Nanobody design against a PadR family regulator

The target is a PadR family transcriptional regulator from Rhodopseudomonas faecalis, possibly just one domain of it. The site combines two strands, the loop between them and a neighbouring stretch of helix and loop.

Target sequence: MFKCGAGGFGGRRFQHAPPDQGGGNFGGFGGLGRGGGQNSGRGRSRRMGRLFGHGDLHLIILRLITERPRSGYDLMKSIEDSVAGAYSPSPGTIYPALALLEDRGFVEVNGEGRAKLYSATDAGRSYLGDNRDVVEAMLARIAEVGASRAAVPAPVVRAMENLKLALQLRMERGAPSEEAARAIAAAIDRAVTEIERS

Starting nanobody: QVQLVESGGGLVQAGGSLRLSCAASGFTLDNSVVWWYRQAPGKEREWVAAINIDNGYTWYADSVKGRFTISRDNAKNTVYLQMNSLKPEDTAVYYCNVEKYDDYGYSTDYWGQGTQVTVSA

Both chains are numbered sequentially, without an antibody numbering scheme. The structures, and every verdict on whether a change helps or hurts binding, come from computation rather than measurement.

At the start, the binder's CDR2 lies along the target's Asn110 to Ala115, CDR3 reaches Ser71, Tyr73 and Arg114, and several binder side chains gather around the target's Arg12. Each step alters the baseline, the best design so far. Changed residues are always the binder's, and their partners are the target's.

In step 1, Tyr57 to Gln with Asp103 to Leu is expected to weaken binding greatly. Tyr57 rests against Asn110 and hydrogen-bonds to it, while Asp103 bonds to Arg114 through its own backbone. Glutamine can still form hydrogen bonds but lacks the ring's flat surface. The variant cannot be placed reliably on the target, so its new contacts are unknown.

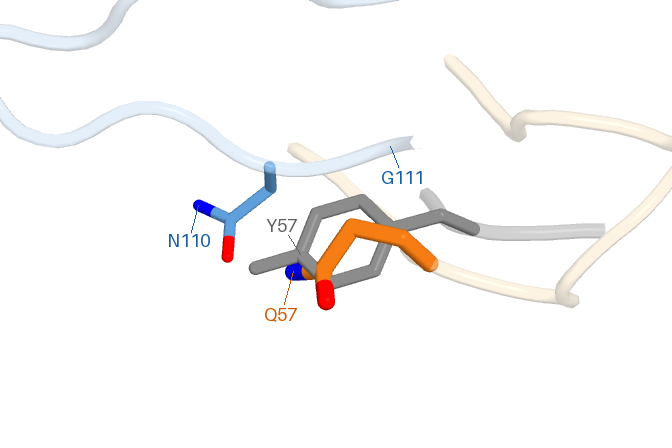
Tyr57 to Gln near Asn110 and Gly111, with the old side chain gray, the new one orange and target residues blue. Only one of the repeated predictions is pictured each time, with dashes for its possible hydrogen bonds; a bond that most other predictions lack is treated as absent in the text.

The short version for step 2, Tyr57 to Trp with Trp59 to Phe: likely much worse binding. Trp59 covers Pro69, Asn110 and Leu117 and hydrogen-bonds to Ser119, which phenylalanine cannot do. No dependable binding geometry emerges, suggesting that aromatic character alone is not enough across this pair.

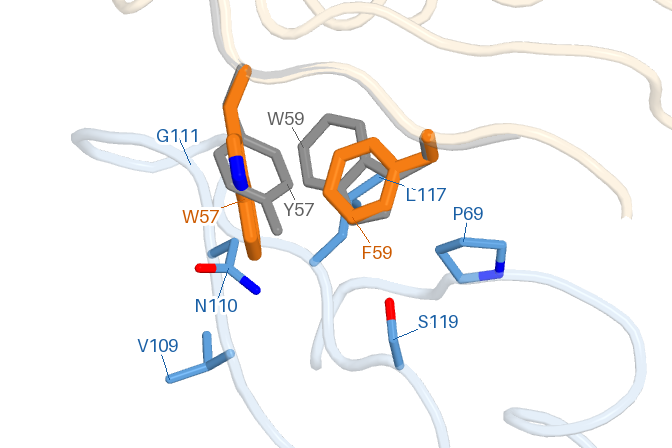
Tyr57 to Trp and Trp59 to Phe, overlaid on the earlier pose near Pro69, Asn110, Leu117 and Ser119.

Step 3 combines Tyr57 to Leu with Asn97 to Gln, and its affinity is estimated to be far below the baseline's. Leucine cannot make the hydrogen bond to Asn110, and glutamine lengthens a side chain that already reaches Arg12. Either could matter, but the modelled complex is too uncertain to say.

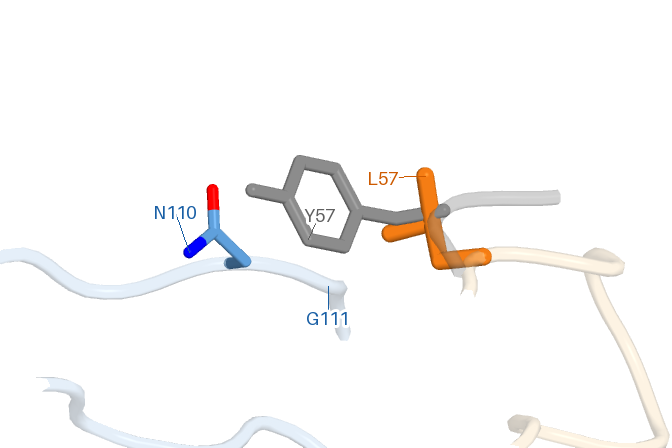
Tyr57 to Leu beside Asn110 and Gly111.

In step 4, it would seem that Tyr57 to Asn with Asn97 to Asp leaves affinity much lower. Aspartate looks a natural partner for Arg12, whereas asparagine may be too short to replace tyrosine against Asn110. Without a trustworthy structure, neither idea can be checked.

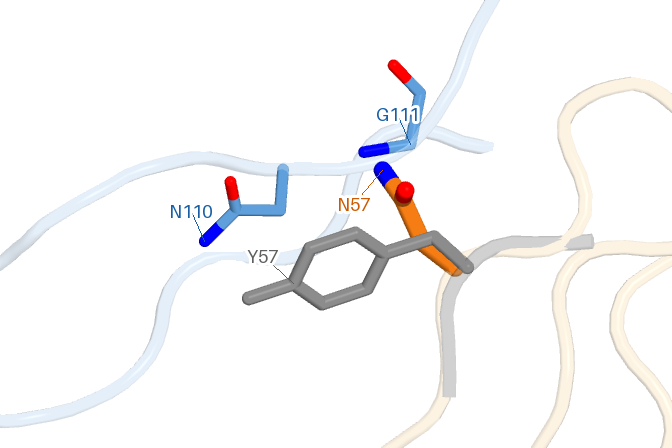
Tyr57 to Asn, overlaid on the earlier pose beside Asn110 and Gly111.

All told, the step 5 variant, Trp59 to Ser with Asp109 to Leu, is predicted to bind far more weakly. Serine gives up the broad ring over Pro69 and Leu117, and leucine cannot keep Asp109's salt bridge to Arg12. Its placement is unresolved, and the starting design remains the baseline.

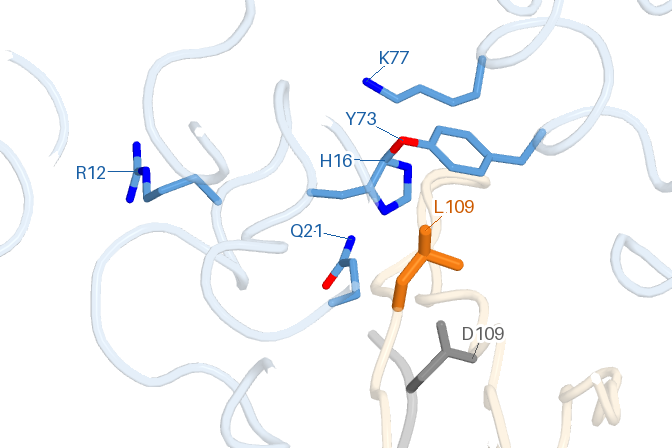
Asp109 to Leu, with Arg12, Tyr73 and Lys77 among the target residues drawn.

In step 6, Tyr106 to Arg with Tyr110 to Thr is expected to improve binding. Arginine lies against Tyr73 as the tyrosine did, and a positive charge can suit an aromatic face. Binder position 110 has no persistent contact before or after. The binder shifts and its Ser107 loses its hold on Tyr73, so the contacts do not readily explain the gain. Both changes enter the baseline.

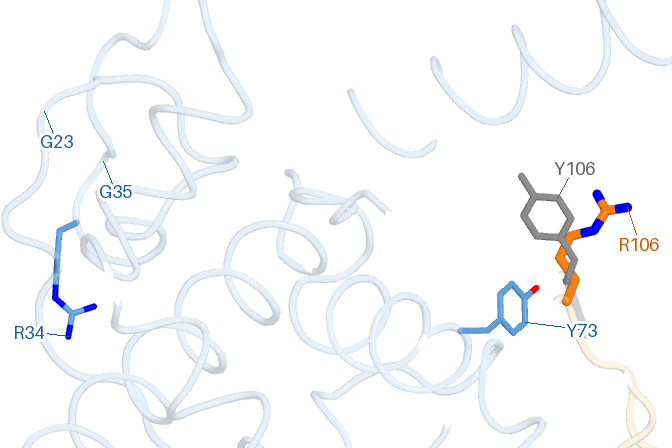
Tyr106 to Arg, with Tyr73, Gly23, Arg34 and Gly35 of the target.

The short version for step 7, Asp103 to Ile with Asp109 to Gly: likely worse binding. Isoleucine leans on Arg114 but loses the backbone hydrogen bond. Asp109, no longer paired with Arg12 in this baseline, only grazes Lys3 and Cys4, and glycine merely brushes Glu161. The binder moves, and although its Trp59 regains the bond to Ser119, the loss at Arg114 or a looser CDR3 may outweigh that.

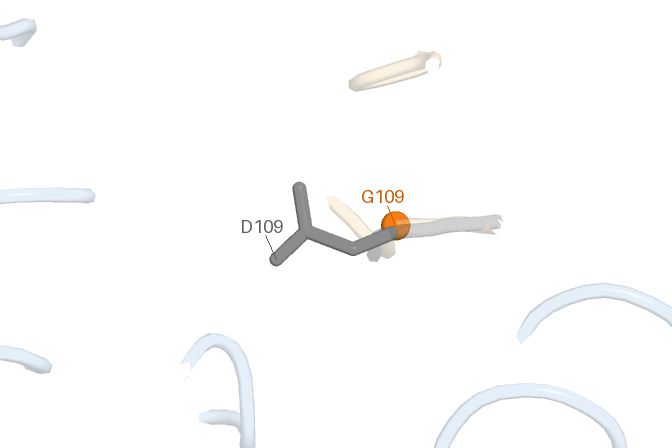
Asp109 to Gly, with the old binder overlaid on the new pose and no target residue close enough to draw.

Step 8 brings Tyr57 to Ile with Ser107 to Gly, for an estimated affinity below the baseline's. Isoleucine still touches Asn110 but cannot hydrogen-bond to it, and position 107 stays marginal to Tyr73. As the binder shifts, its Trp47 and Asn55 lose bonds to the backbone of Glu67 and Gly111. Gains elsewhere, from Trp59 to Ser119 and from Glu99 to Ser71 and Tyr73, apparently do not compensate.

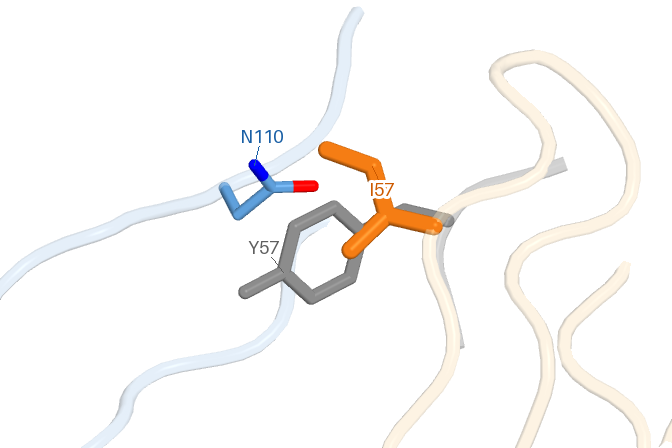
Tyr57 to Ile beside Asn110, with the old binder overlaid on the new pose.

In step 9, it would seem that Asn55 to Asp with Tyr101 to Phe leaves affinity higher. Position 55 still sits against Gly111 and Glu112, but its hydrogen bond moves from the backbone of Gly111 to that of Glu112, which the binder's Asn52 now also engages. Phenylalanine gives up the hydroxyl bond to Ser71 yet keeps the ring against Ser71, Arg114 and Ala115. A better grip on the loop backbone may offset putting Asp55 near the negative Glu112, though neither change is tested alone. Both are carried forward.

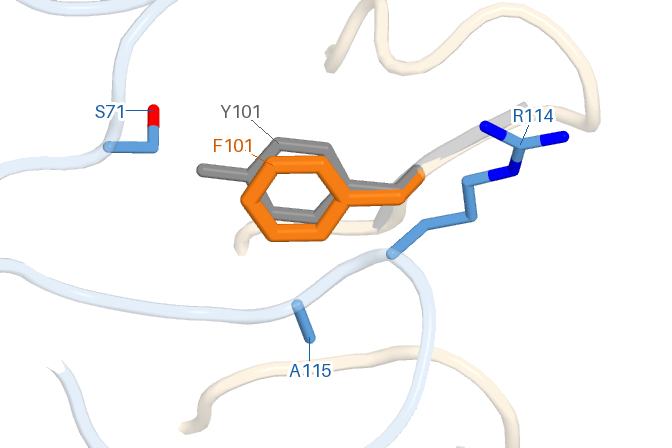
Tyr101 to Phe among Ser71, Arg114 and Ala115, with the old binder overlaid on the new pose.

All told, the step 10 variant, Tyr57 to Asn with Asp109 to Phe, is predicted to bind more weakly. Phenylalanine reaches Asp74 from a position that had no lasting contact, but asparagine only skims Asn110 and Gly111. The binder moves, gaining a backbone bond from Asp102 to Arg114 while losing contacts with Glu67, Gly111 and Ala115. This fits a role for Tyr57 in seating the binder.

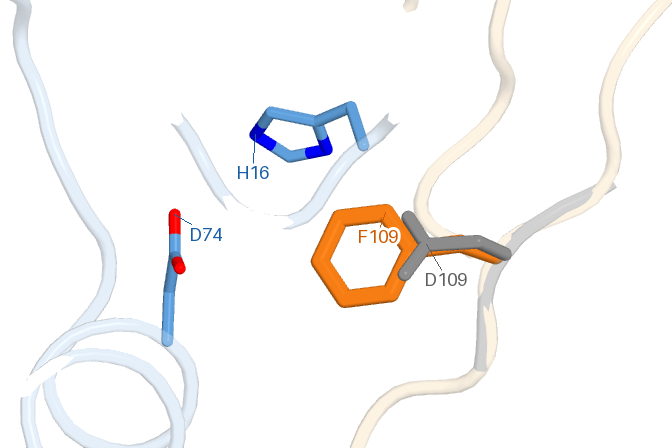
Asp109 to Phe near His16 and Asp74, with the old binder overlaid on the new pose.

In step 11, Arg106 to Gly with Asp109 to Phe is expected to weaken binding. Glycine all but abandons Tyr73, and the binder's Asn52 slips off Gly111 as the pose changes. Phenylalanine again meets Asp74, but a nonpolar ring is probably a poor partner for a carboxylate.

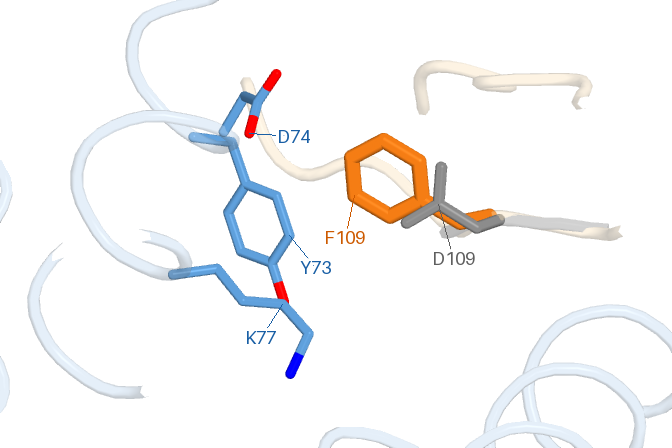
Asp109 to Phe near Tyr73, Asp74 and Lys77, with the old binder overlaid on the new pose.

The short version for step 12, Val33 to Thr with Phe101 to Leu: likely much worse binding. Threonine, similar to valine in size but polar, scarcely reaches the nonpolar Ala115 and Leu117. Leucine keeps Arg114 and Ala115 but loses Ser71. The binder shifts, and the backbone bond to Arg114 passes from Asp103 to Asp102. Together the changes seem to loosen the packing around Ala115.

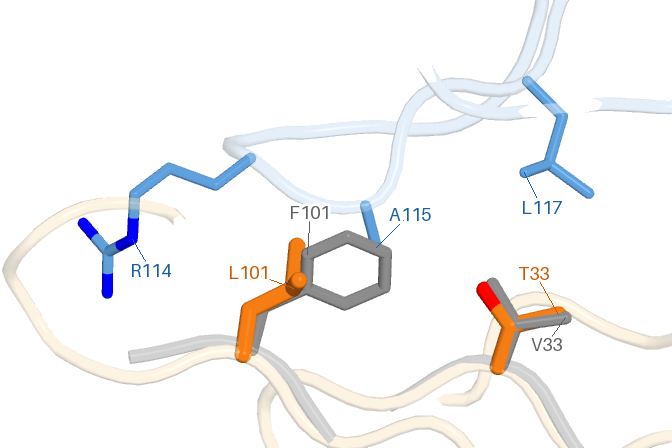
Val33 to Thr and Phe101 to Leu near Arg114, Ala115 and Leu117, with the old binder overlaid on the new pose.

Step 13 pairs Asp55 to Thr with Arg106 to Tyr, and its affinity is estimated to be lower than the baseline's. Threonine removes the like-charge pairing with Glu112, but the pose shifts, contact with Gly111 goes, and both position 55 and Asn52 lose their bonds to the Glu112 backbone. The restored tyrosine still meets Tyr73, so the visible loss is in CDR2, though either change could contribute.

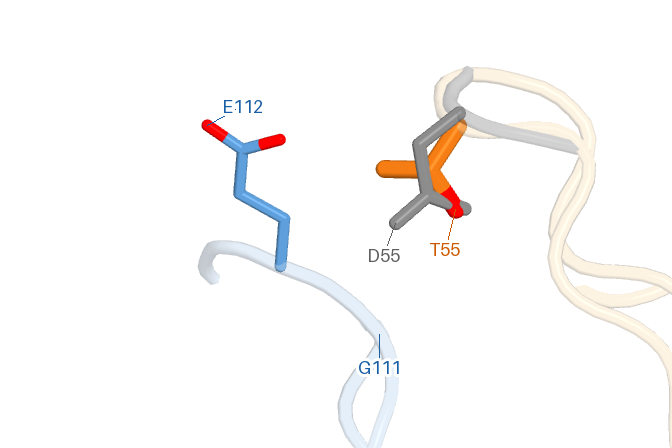
Asp55 to Thr beside Gly111 and Glu112, with the old binder overlaid on the new pose.

In step 14, it would seem that Tyr57 to Ala with Glu99 to Arg leaves affinity far lower. Glu99 sits near the negative Asp74, so reversing its charge looks attractive, but alanine strips away the ring and hydroxyl at Asn110. No credible complex is found, and the arginine's own effect remains unknown.

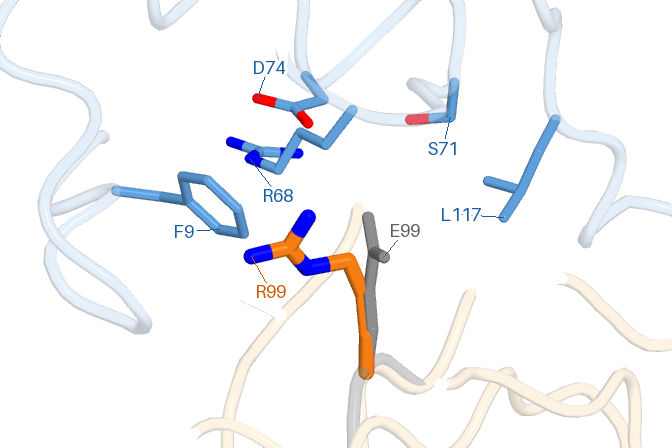
Glu99 to Arg, overlaid on the earlier pose near Arg68, Ser71 and Asp74.

All told, the step 15 variant, Trp59 to Leu with Phe101 to Leu, is predicted to bind much more weakly. The rings that covered Pro69, Asn110 and Leu117, and Ser71, Arg114 and Ala115, both become smaller branched groups, and the bond to Ser119 is no longer possible. The binder finds no convincing position, suggesting that hydrophobicity alone is insufficient.

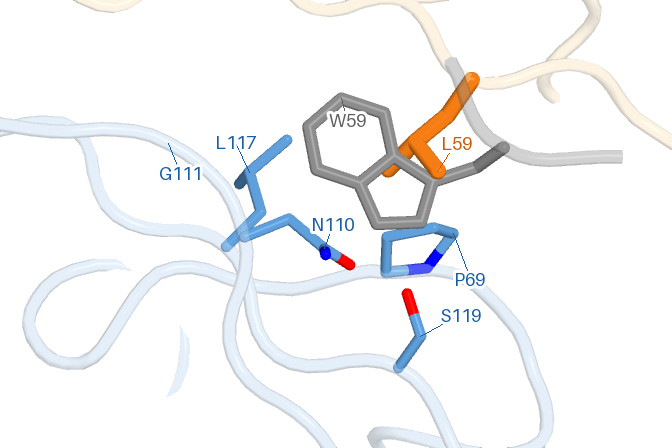
Trp59 to Leu near Pro69, Asn110, Leu117 and Ser119.

The best design is the step 9 baseline, carrying Asn55 to Asp, Tyr101 to Phe, Tyr106 to Arg and Tyr110 to Thr. It is predicted to bind far better than the start, with a confidently modelled interface.

Final nanobody: QVQLVESGGGLVQAGGSLRLSCAASGFTLDNSVVWWYRQAPGKEREWVAAINIDDGYTWYADSVKGRFTISRDNAKNTVYLQMNSLKPEDTAVYYCNVEKFDDYGRSTDTWGQGTQVTVSA

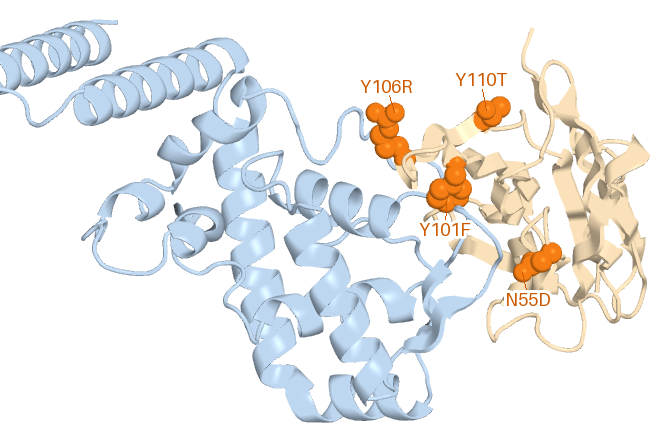
The final complex, with the target pale blue, the binder pale orange and side chains that differ from the start as orange spheres.

The predictions favor a binder with Tyr57 against the target's Asn110 and Trp59 spanning Pro69 and Leu117 while bonding to Ser119. Every variant replacing either fares worse, though always with a second change present. Nonpolar Val33 covers Ala115 and Leu117, and the untested Trp35 and Trp47 lie over Arg68 and Pro69. The target's loop seems to want short polar side chains, Asn52 and Asp55, bonding to its backbone, along with a ring at binder position 101 and a backbone bond from Asp103 to Arg114. The target's Tyr73 suits a large partner at 106, arginine in the best design, while the starting contacts with Arg12 are absent from the final interface. On this evidence, avoid shrinking the interface rings, making position 33 polar, or trading hydrogen bonds to the loop for nonpolar contact or a tidier charge pattern.